# Side-chain replacements in a nanobody modelled against a putative HicB protein

A helical tyrosine, flanked by acidic side chains, a cysteine and a phenylalanine, marks the site studied here on a putative bacterial HicB protein. All binding predictions here are computational: structures and outcomes alike are computed, not measured.

Target sequence: MIYKGYEAVIEYDEEDQILVGRVINTKDIIVFDGLSVDEIKQSFHQVIDEYLADCQQFNKTPSQMTSNQLT

Starting nanobody: EVQLLESGGGLVQPGGSLRLSCAASGRTSSLKLYGWFRQAPGKGREFVATISVRGGDTYYGDSVKGRFTISRDNSKNTAYLQMNSLRAEDTAVYYCAAGERLYSFYPGGEPFPYWGQGTQVTVSS

A model of the two together, with the target as the first chain:
């Protein structure tokens, strides 16, 4: 799942019966969740947009990495 | 407003274990993410672990992977950090953080709005 160059992996959490997502191409911590495929897609877009807005507010360069930078 | 209170710190020998607790009180219904951070004397604040409130998704700093476990109990509005196989370099003040965002900037934990006062963990023979 990709949005604005951010890549995320999605897993199902059986204990809480919810889909959980985590961005994998960043050094920052960005997570999200949803009760359906449509909801988690919306949550992904929202969390990335909020992250980028706060980066601007805090004068932080958004962290986005290629596969080589993730090692 | 939200208040965070850490407990469980102390003095422990290398190889030992401690369990930290972070109790949240106040307007806790909007919290989405708990975090643990630590700061040794003369160093910047280091990311330790995060857990999401709703999904329970965990993420760990490289220096603690496999030794520390973050958990939470939503019925008590409490996050926990189980620290095993402790080393001298784990000596620090450990801070709990909580926020209404599902992200945190590495390594220092901005923009978390709520922080505890810290609990000292000392690993010494």
């Amino acid at each position: 799942m990709i949005y604005k160059g951010y890549e995320a992996v999605i897993e199902y959490d059986e204990e809480d019966q919810i889909l959980v997502g985590r961005v994998i191409n960043t050094k920052d911590i960005i997570v999200f969740d949803g009760l359906s495929v449509d909801e988690i897609k919306q949550s992904f877009h929202q969390v990335i947009d909020e992250y980028l807005a706060d980066c601007q507010q805090f004068n932080k360069t958004p962290s986005q990495m290629t596969s080589n930078q993730l090692t | 407003e939200v208040q965070l209170l850490e407990s469980g710190g102390g003095l422990v020998q290398p190889g030992g274990s401690l369990r930290l607790s972070c109790a949240a009180s106040g307007r806790t219904s909007s919290l989405k993410l708990y975090g643990w951070f630590r700061q040794a004397p003369g160093k910047g604040r280091e990311f330790v672990a995060t857990i999401s409130v709703r999904g329970g998704d965990t993420y760990y700093g490289d220096s603690v992977k496999g030794r520390f476990t973050i958990s939470r109990d939503n019925s008590k509005n409490t996050a926990y950090l189980q620290m095993n196989s402790l080393r001298a370099e784990d000596t620090a003040v450990y801070y709990c953080a909580a926020g209404e965002r599902l992200y945190s900037f590495y390594p220092g934990g901005e923009p978390f709005p709520y922080w505890g006062q810290g609990t000292q963990v000392t690993v010494s023979s």

Numbering is sequential along each chain, without an antibody scheme. The site combines the helix carrying target E50, Y51, D54, C55 and F58 with strands bearing V20, R22 and I30 to D33, and a loop at K27 to I29. The binder's CDR3 lies against the helix and the I29 to V31 segment, while CDR2 faces the strands. Each trial makes replacements in the baseline, the highest-ranked binder so far, and is compared with it.

Trial 1. L102R+Y103R+P111E, all in CDR3, ranks far lower than the starting design. Binder L102 packs on target V31 and shares a backbone hydrogen bond with it, binder Y103 lies among target I30, E50, Y51 and D54, and binder P111 rests on target F58. The variant has no reliable pose. Charging these largely nonpolar contacts is a plausible cause, but no single replacement can be blamed.

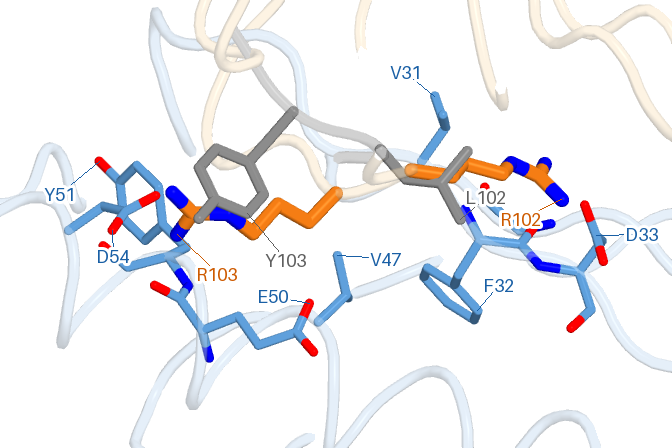
L102R and Y103R, laid onto the earlier pose near target V31, E50, Y51 and D54, with old side chains gray, new ones orange and target residues blue. Each close-up shows one of several predicted models, with close polar atoms joined by dashes; some don't hold up in repeat predictions, and the text doesn't count them.

Trial 2. Y106K is disfavored by the calculation. This CDR3 position keeps its backbone hydrogen bond to target D28, but its packing moves from target K27 to I29. A lysine may be a poorer neighbor than an aromatic ring for another lysine. New links from binder D57 and T58 to target R22 do not compensate.

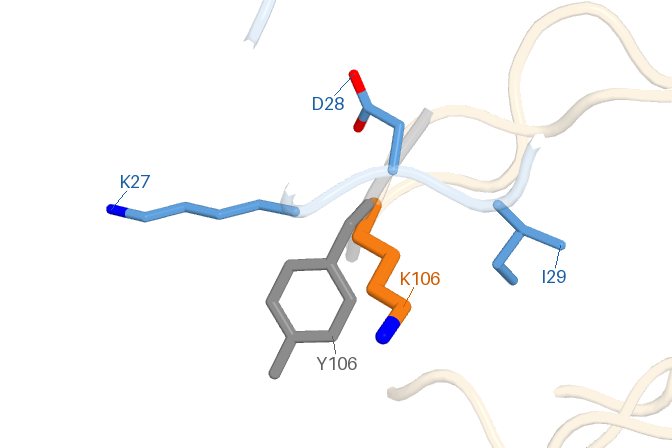
Y106K beside target K27, D28 and I29.

Trial 3. Y59F ranks higher and becomes the baseline. Without its hydroxyl, this CDR2 ring still packs on target R22 and I29 and also reaches V31, suggesting that a wholly nonpolar ring suits the patch. Binder D57 gains a salt bridge to target R22, and the backbones of binder T58 and G55 hydrogen-bond to target R22 and D16, respectively. Binder R54 loses its salt bridge to target E39.

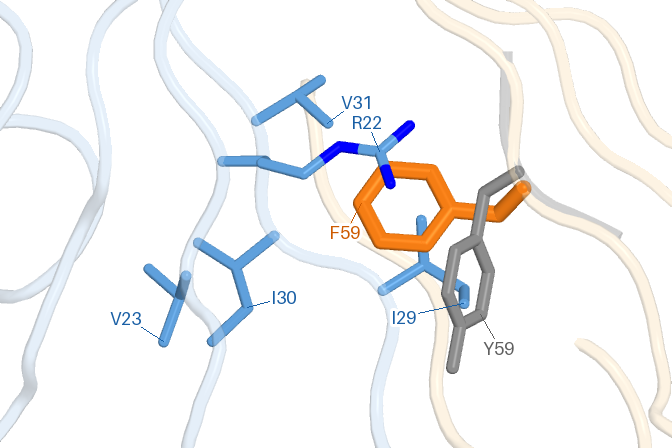
Y59F with target R22, I29 and V31.

Trial 4. P111A yields a design that the calculation disfavors. Proline packs on target F58, whereas alanine only grazes F58 and D54 on the target helix. A methyl group probably covers too little of the aromatic ring.

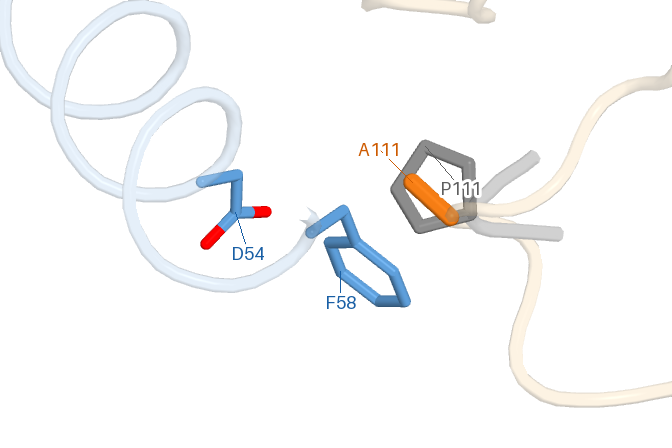
P111A opposite target D54 and F58.

Trial 5. With F105Y, the design ranks lower. The CDR3 phenylalanine sits among target Y51, D54, C55, F58 and K60. Tyrosine hydrogen-bonds to the backbone of target C55 and reaches D28, but gives up packing on D54 and F58. Binder Y103 and Y106 also lose contact with target V47 and K27, respectively. Accommodating the hydroxyl appears to cost more in fit than its bond returns.

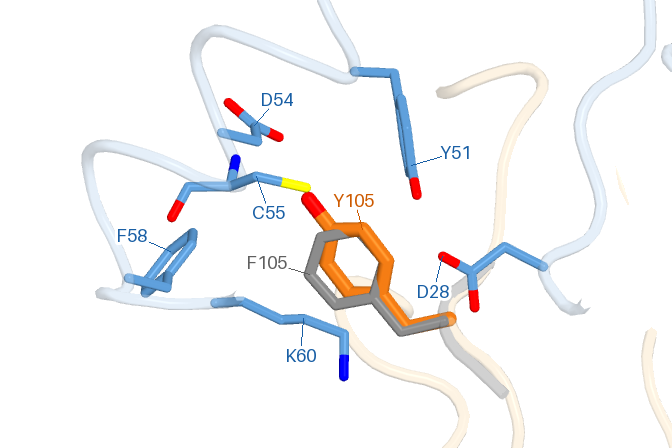
F105Y among target D28, Y51, D54, C55, F58 and K60.

Trial 6. D57L is favored by the calculation and is carried forward. The CDR2 aspartate forms a salt bridge with target R22, while leucine instead packs on target V20 and V31. Covering these strand valines seems to be worth more than the ion pair, even though binder S104 stops packing on target I29.

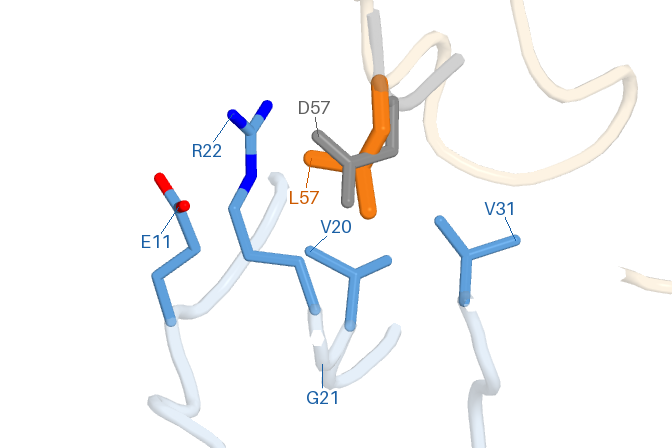
D57L over target V20, R22 and V31.

Trial 7. F59Y, which restores the original residue, ranks lower. Tyrosine keeps the contacts with target I29 and V31 but not the packing on R22. Phenylalanine is thus preferred here whether binder position 57 holds aspartate or leucine.

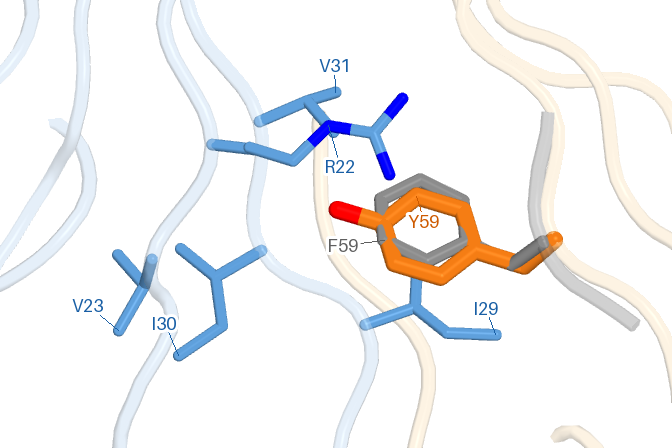
F59Y next to target R22, I29 and V31.

Trial 8. G55S, in CDR2, is disfavored. Serine packs on target V20 and D33, but the glycine's backbone hydrogen bond to target D16 disappears, along with the salt bridge from framework R72 to the same residue. Binder T50 leaves target I29, while binder S104 returns to it and binder R54 regains target E39. Glycine may permit a loop shape that keeps target D16 engaged.

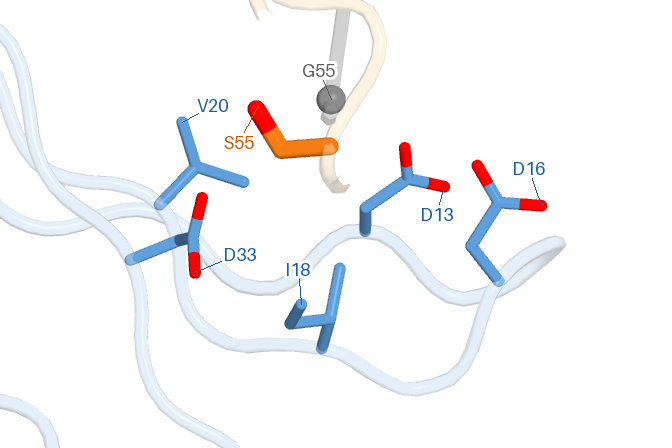
G55S near target D16, V20 and D33.

Trial 9. P111N ranks higher, giving a new baseline. Asparagine packs on target F58, as proline does. Binder S104 recovers its packing on target I29, and binder R101 loses its packing on target D54. These small shifts do not clearly explain the gain.

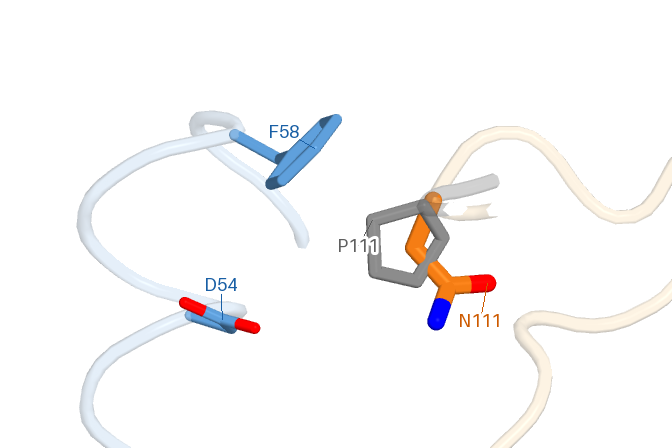
P111N beside target D54 and F58.

Trial 10. When L102I is introduced, the calculation strongly disfavors the result. Isoleucine retains the backbone hydrogen bond and packing with target V31, and adds contacts with target F32 and V47, so lost contacts cannot account for the drop. Branching at the beta carbon may fit poorly where the two backbones pair.

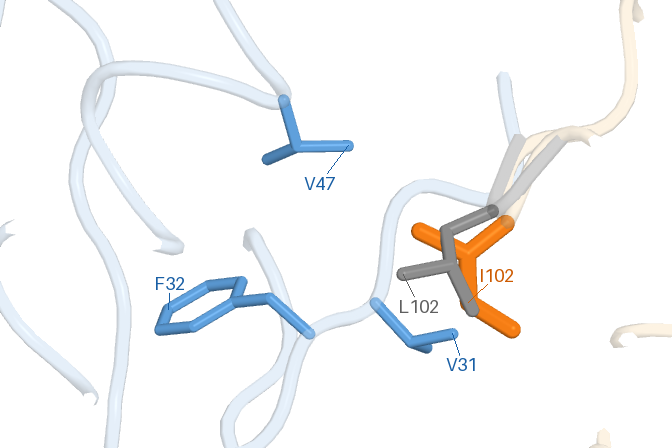
L102I against target V31, F32 and V47.

Trial 11. L102V ranks lower than the baseline. Valine also preserves the interactions with target V31, and it touches target V47 while binder Y103 loses that contact. Both beta-branched residues fall behind leucine, consistent with a preference for its shape, although the contacts leave the larger penalty for isoleucine unexplained.

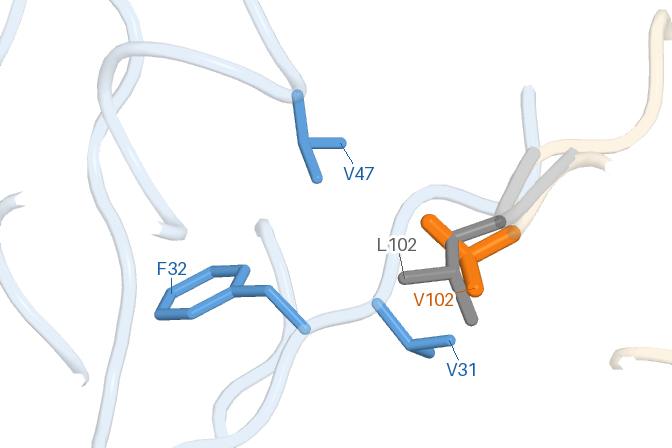
L102V against target V31, F32 and V47.

Trial 12. F59W+Y103K+Y106P ranks far lower. Binder W59 meets the same target residues as phenylalanine. Binder K103 forms salt bridges with target E50 and D54 in place of the tyrosine's hydrogen bonds, but no longer packs on target V47 or D54. Binder P106 touches target I29 and loses both the packing on K27 and the backbone bond to D28. Complementary charge does not rescue this combination, whose individual costs cannot be separated.

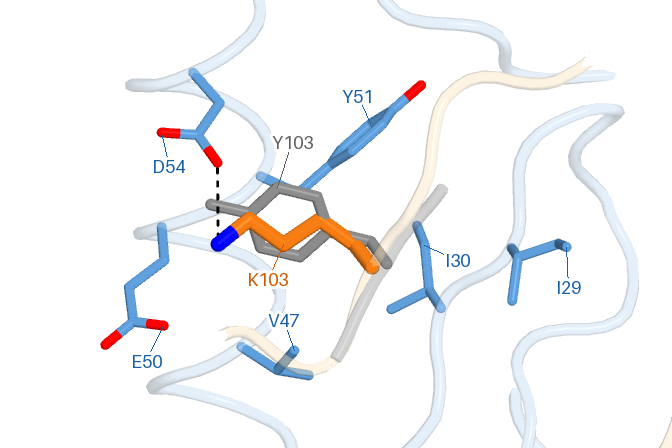
Y103K among target I30, V47, E50, Y51 and D54.

Trial 13. S52R is strongly disfavored by the calculation. The CDR2 serine makes only glancing contact with target V31, whereas arginine packs on target V20 and D33 and forms a salt bridge with D33. It seems to crowd its neighbors: binder R54 stops packing on target D33, binder L57 leaves target V20, and binder R72 loses its salt bridge to target D16.

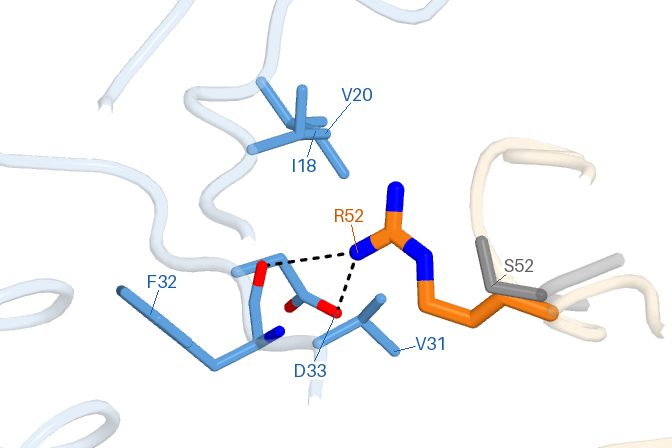
S52R near target V20, V31 and D33.

Trial 14. T50V+R54N+Y103F is favored by the calculation, and all three replacements enter the baseline. In CDR2, binder V50 packs on target I29, which threonine only brushes. Binder N54 gives up the arginine's salt bridge to target D33 and lies loosely near target D16, V20 and D33. Binder F103 loses the tyrosine's hydrogen bonds and its contact with target V47, yet still packs on target I30, E50, Y51 and D54. The lost polar bonds appear dispensable in this combination, but the gain cannot be assigned to one replacement.

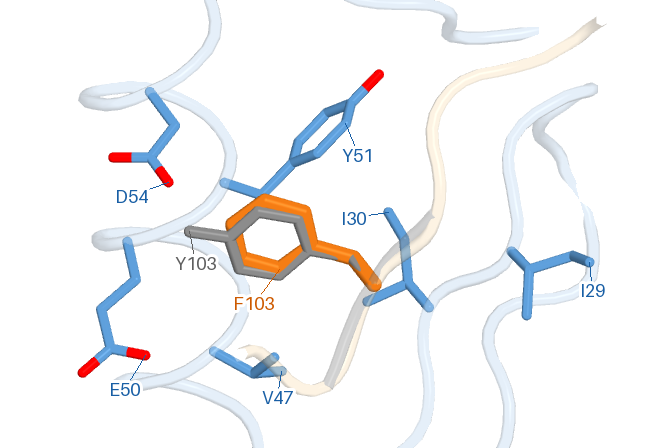
Y103F with target I30, V47, E50, Y51 and D54.

Trial 15. L57Q+F103G+Y106G ranks far lower. Binder Q57 keeps target V20 but loses V31. Binder G103 has no ring to set against the helix, and binder G106 makes no stable contact. The pose moves, with the backbone bond to target V31 passing from binder L102 to G103, and binder R101 losing its salt bridge to target D54. Removing so much side-chain bulk while making CDR3 more flexible probably unsettles the fit.

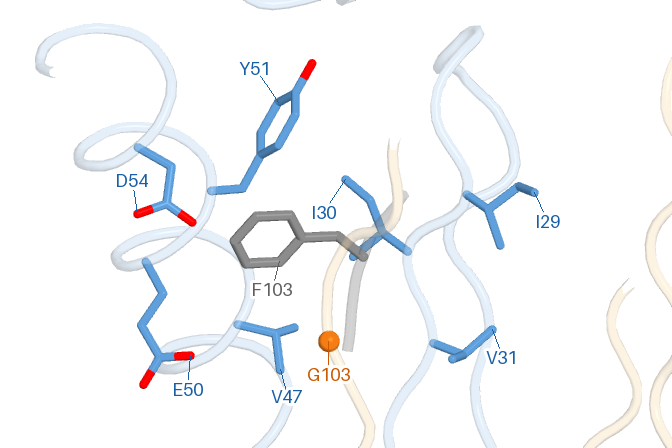
F103G near target I30, V31, E50, Y51 and D54.

Trial 16. For N111M, the ranking is far lower. Methionine packs on target F58, as asparagine does, but binder R101 loses its salt bridge to target E50. Binder N54 and T58 gain hydrogen bonds to target D33 and R22, respectively. The longer side chain may disturb CDR3, though the contacts do not explain the size of the drop.

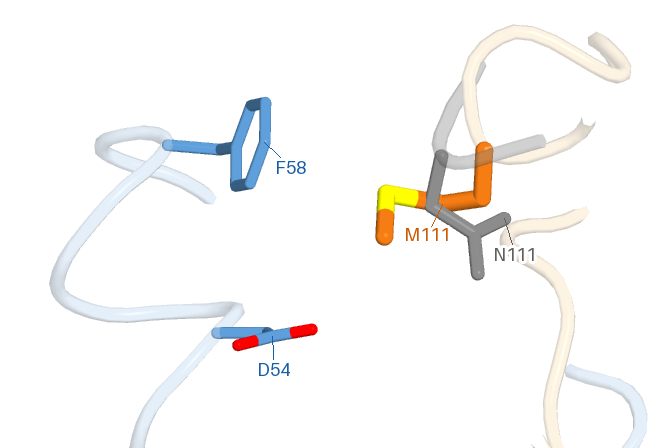
N111M facing target D54 and F58.

Trial 17. N54D+L57Y+S104R is strongly disfavored. In the baseline, binder N54 lies near acidic target D16 and D33, binder L57 covers target V20 and V31, and binder S104 pairs its backbone with target I29. The variant cannot be placed with confidence. Charge repulsion at binder position 54 and crowding at the other two are possible causes, none tested alone.

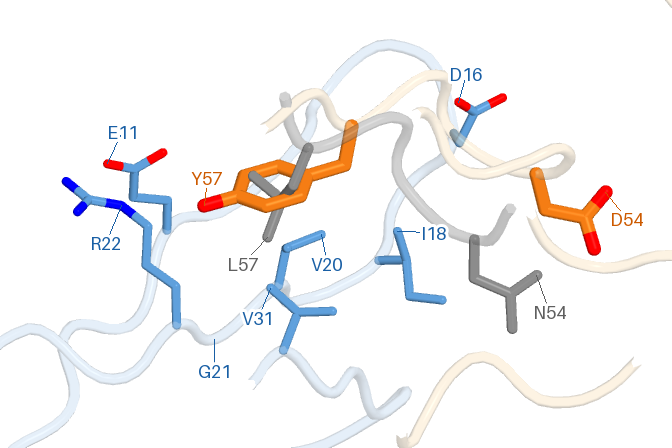
L57Y and N54D with target D16, V20, R22 and V31.

Trial 18. The CDR3 combination L102V+F103H+F105M ranks far lower. Binder V102, already disfavored alone, keeps target V31 and adds V47. Binder H103 hydrogen-bonds to target D54 but stops packing on E50, and binder M105 loses the phenylalanine's contact with target Y51. New polar links from binder Y106 and E110 to target K60 apparently cannot offset poorer coverage of the helix.

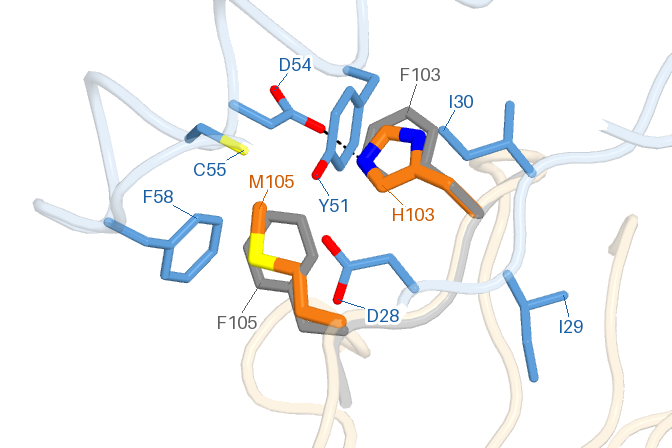
F105M and F103H among target I30, Y51, D54, C55 and F58.

Trial 19. With S104F in place, the design is disfavored by the calculation. Phenylalanine preserves the serine's backbone hydrogen bond and packing with target I29, but framework F47 and binder V50 both lose contact with that isoleucine. The large ring probably displaces side chains that already cover it.

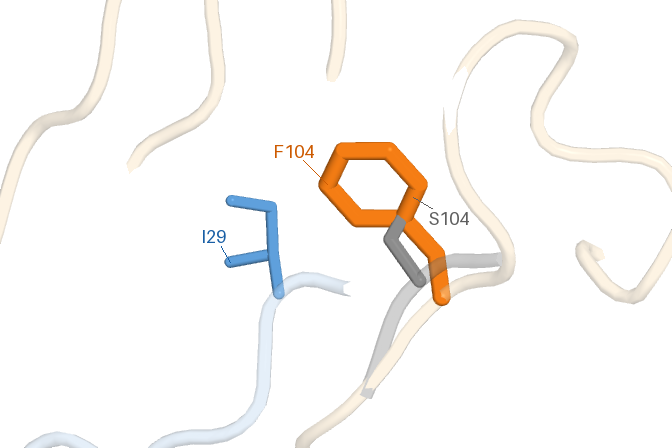
S104F beside target I29.

The best design overall is the baseline set in trial 14, carrying T50V+R54N+D57L+Y59F+Y103F+P111N. It ranks far higher than the starting nanobody, and its interface is predicted with confidence.

Final sequence: EVQLLESGGGLVQPGGSLRLSCAASGRTSSLKLYGWFRQAPGKGREFVAVISVNGGLTFYGDSVKGRFTISRDNSKNTAYLQMNSLRAEDTAVYYCAAGERLFSFYPGGENFPYWGQGTQVTVSS

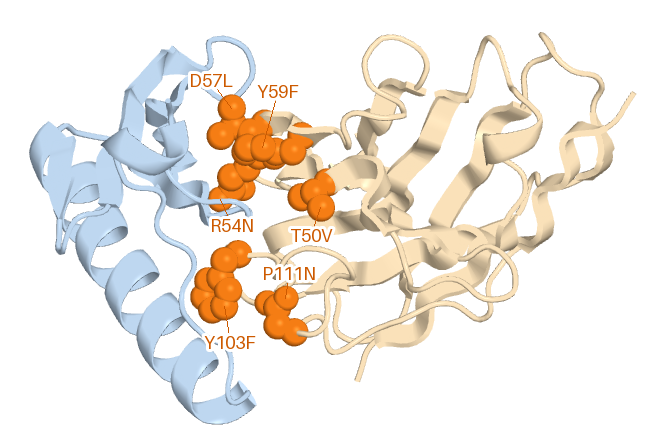
The final complex, with the target pale blue, the binder pale orange and side chains that differ from the start shown as orange spheres.

The predictions favor a binder that pairs its CDR3 backbone with target I29 and V31 and covers the surrounding surface with well-fitted nonpolar side chains. Binder positions 102 and 104 make that pairing, with leucine preferred at 102 and a small serine at 104. Against the helix around target Y51, the favored arrangement has an aromatic ring at binder 103, phenylalanine at 105 and asparagine at 111, with Y106 beside the target's K27 loop. Over target V20, I29 and V31, the calculation prefers binder L57 and F59, accompanied by F47 and V50. The salt bridges that remain join binder R101 to target E50 and D54, and binder R72 to target D16, which also bonds to the backbone of binder G55.

The predictions argue against beta-branching at binder 102, added bulk at 52, 55 or 104, a ring hydroxyl at 59 or 105, lysine at 106, and alanine or methionine at 111. Although the site is acidic, every variant that introduces arginine or lysine ranks lower, and a new salt bridge or hydrogen bond is no assurance of better predicted binding when existing packing is lost.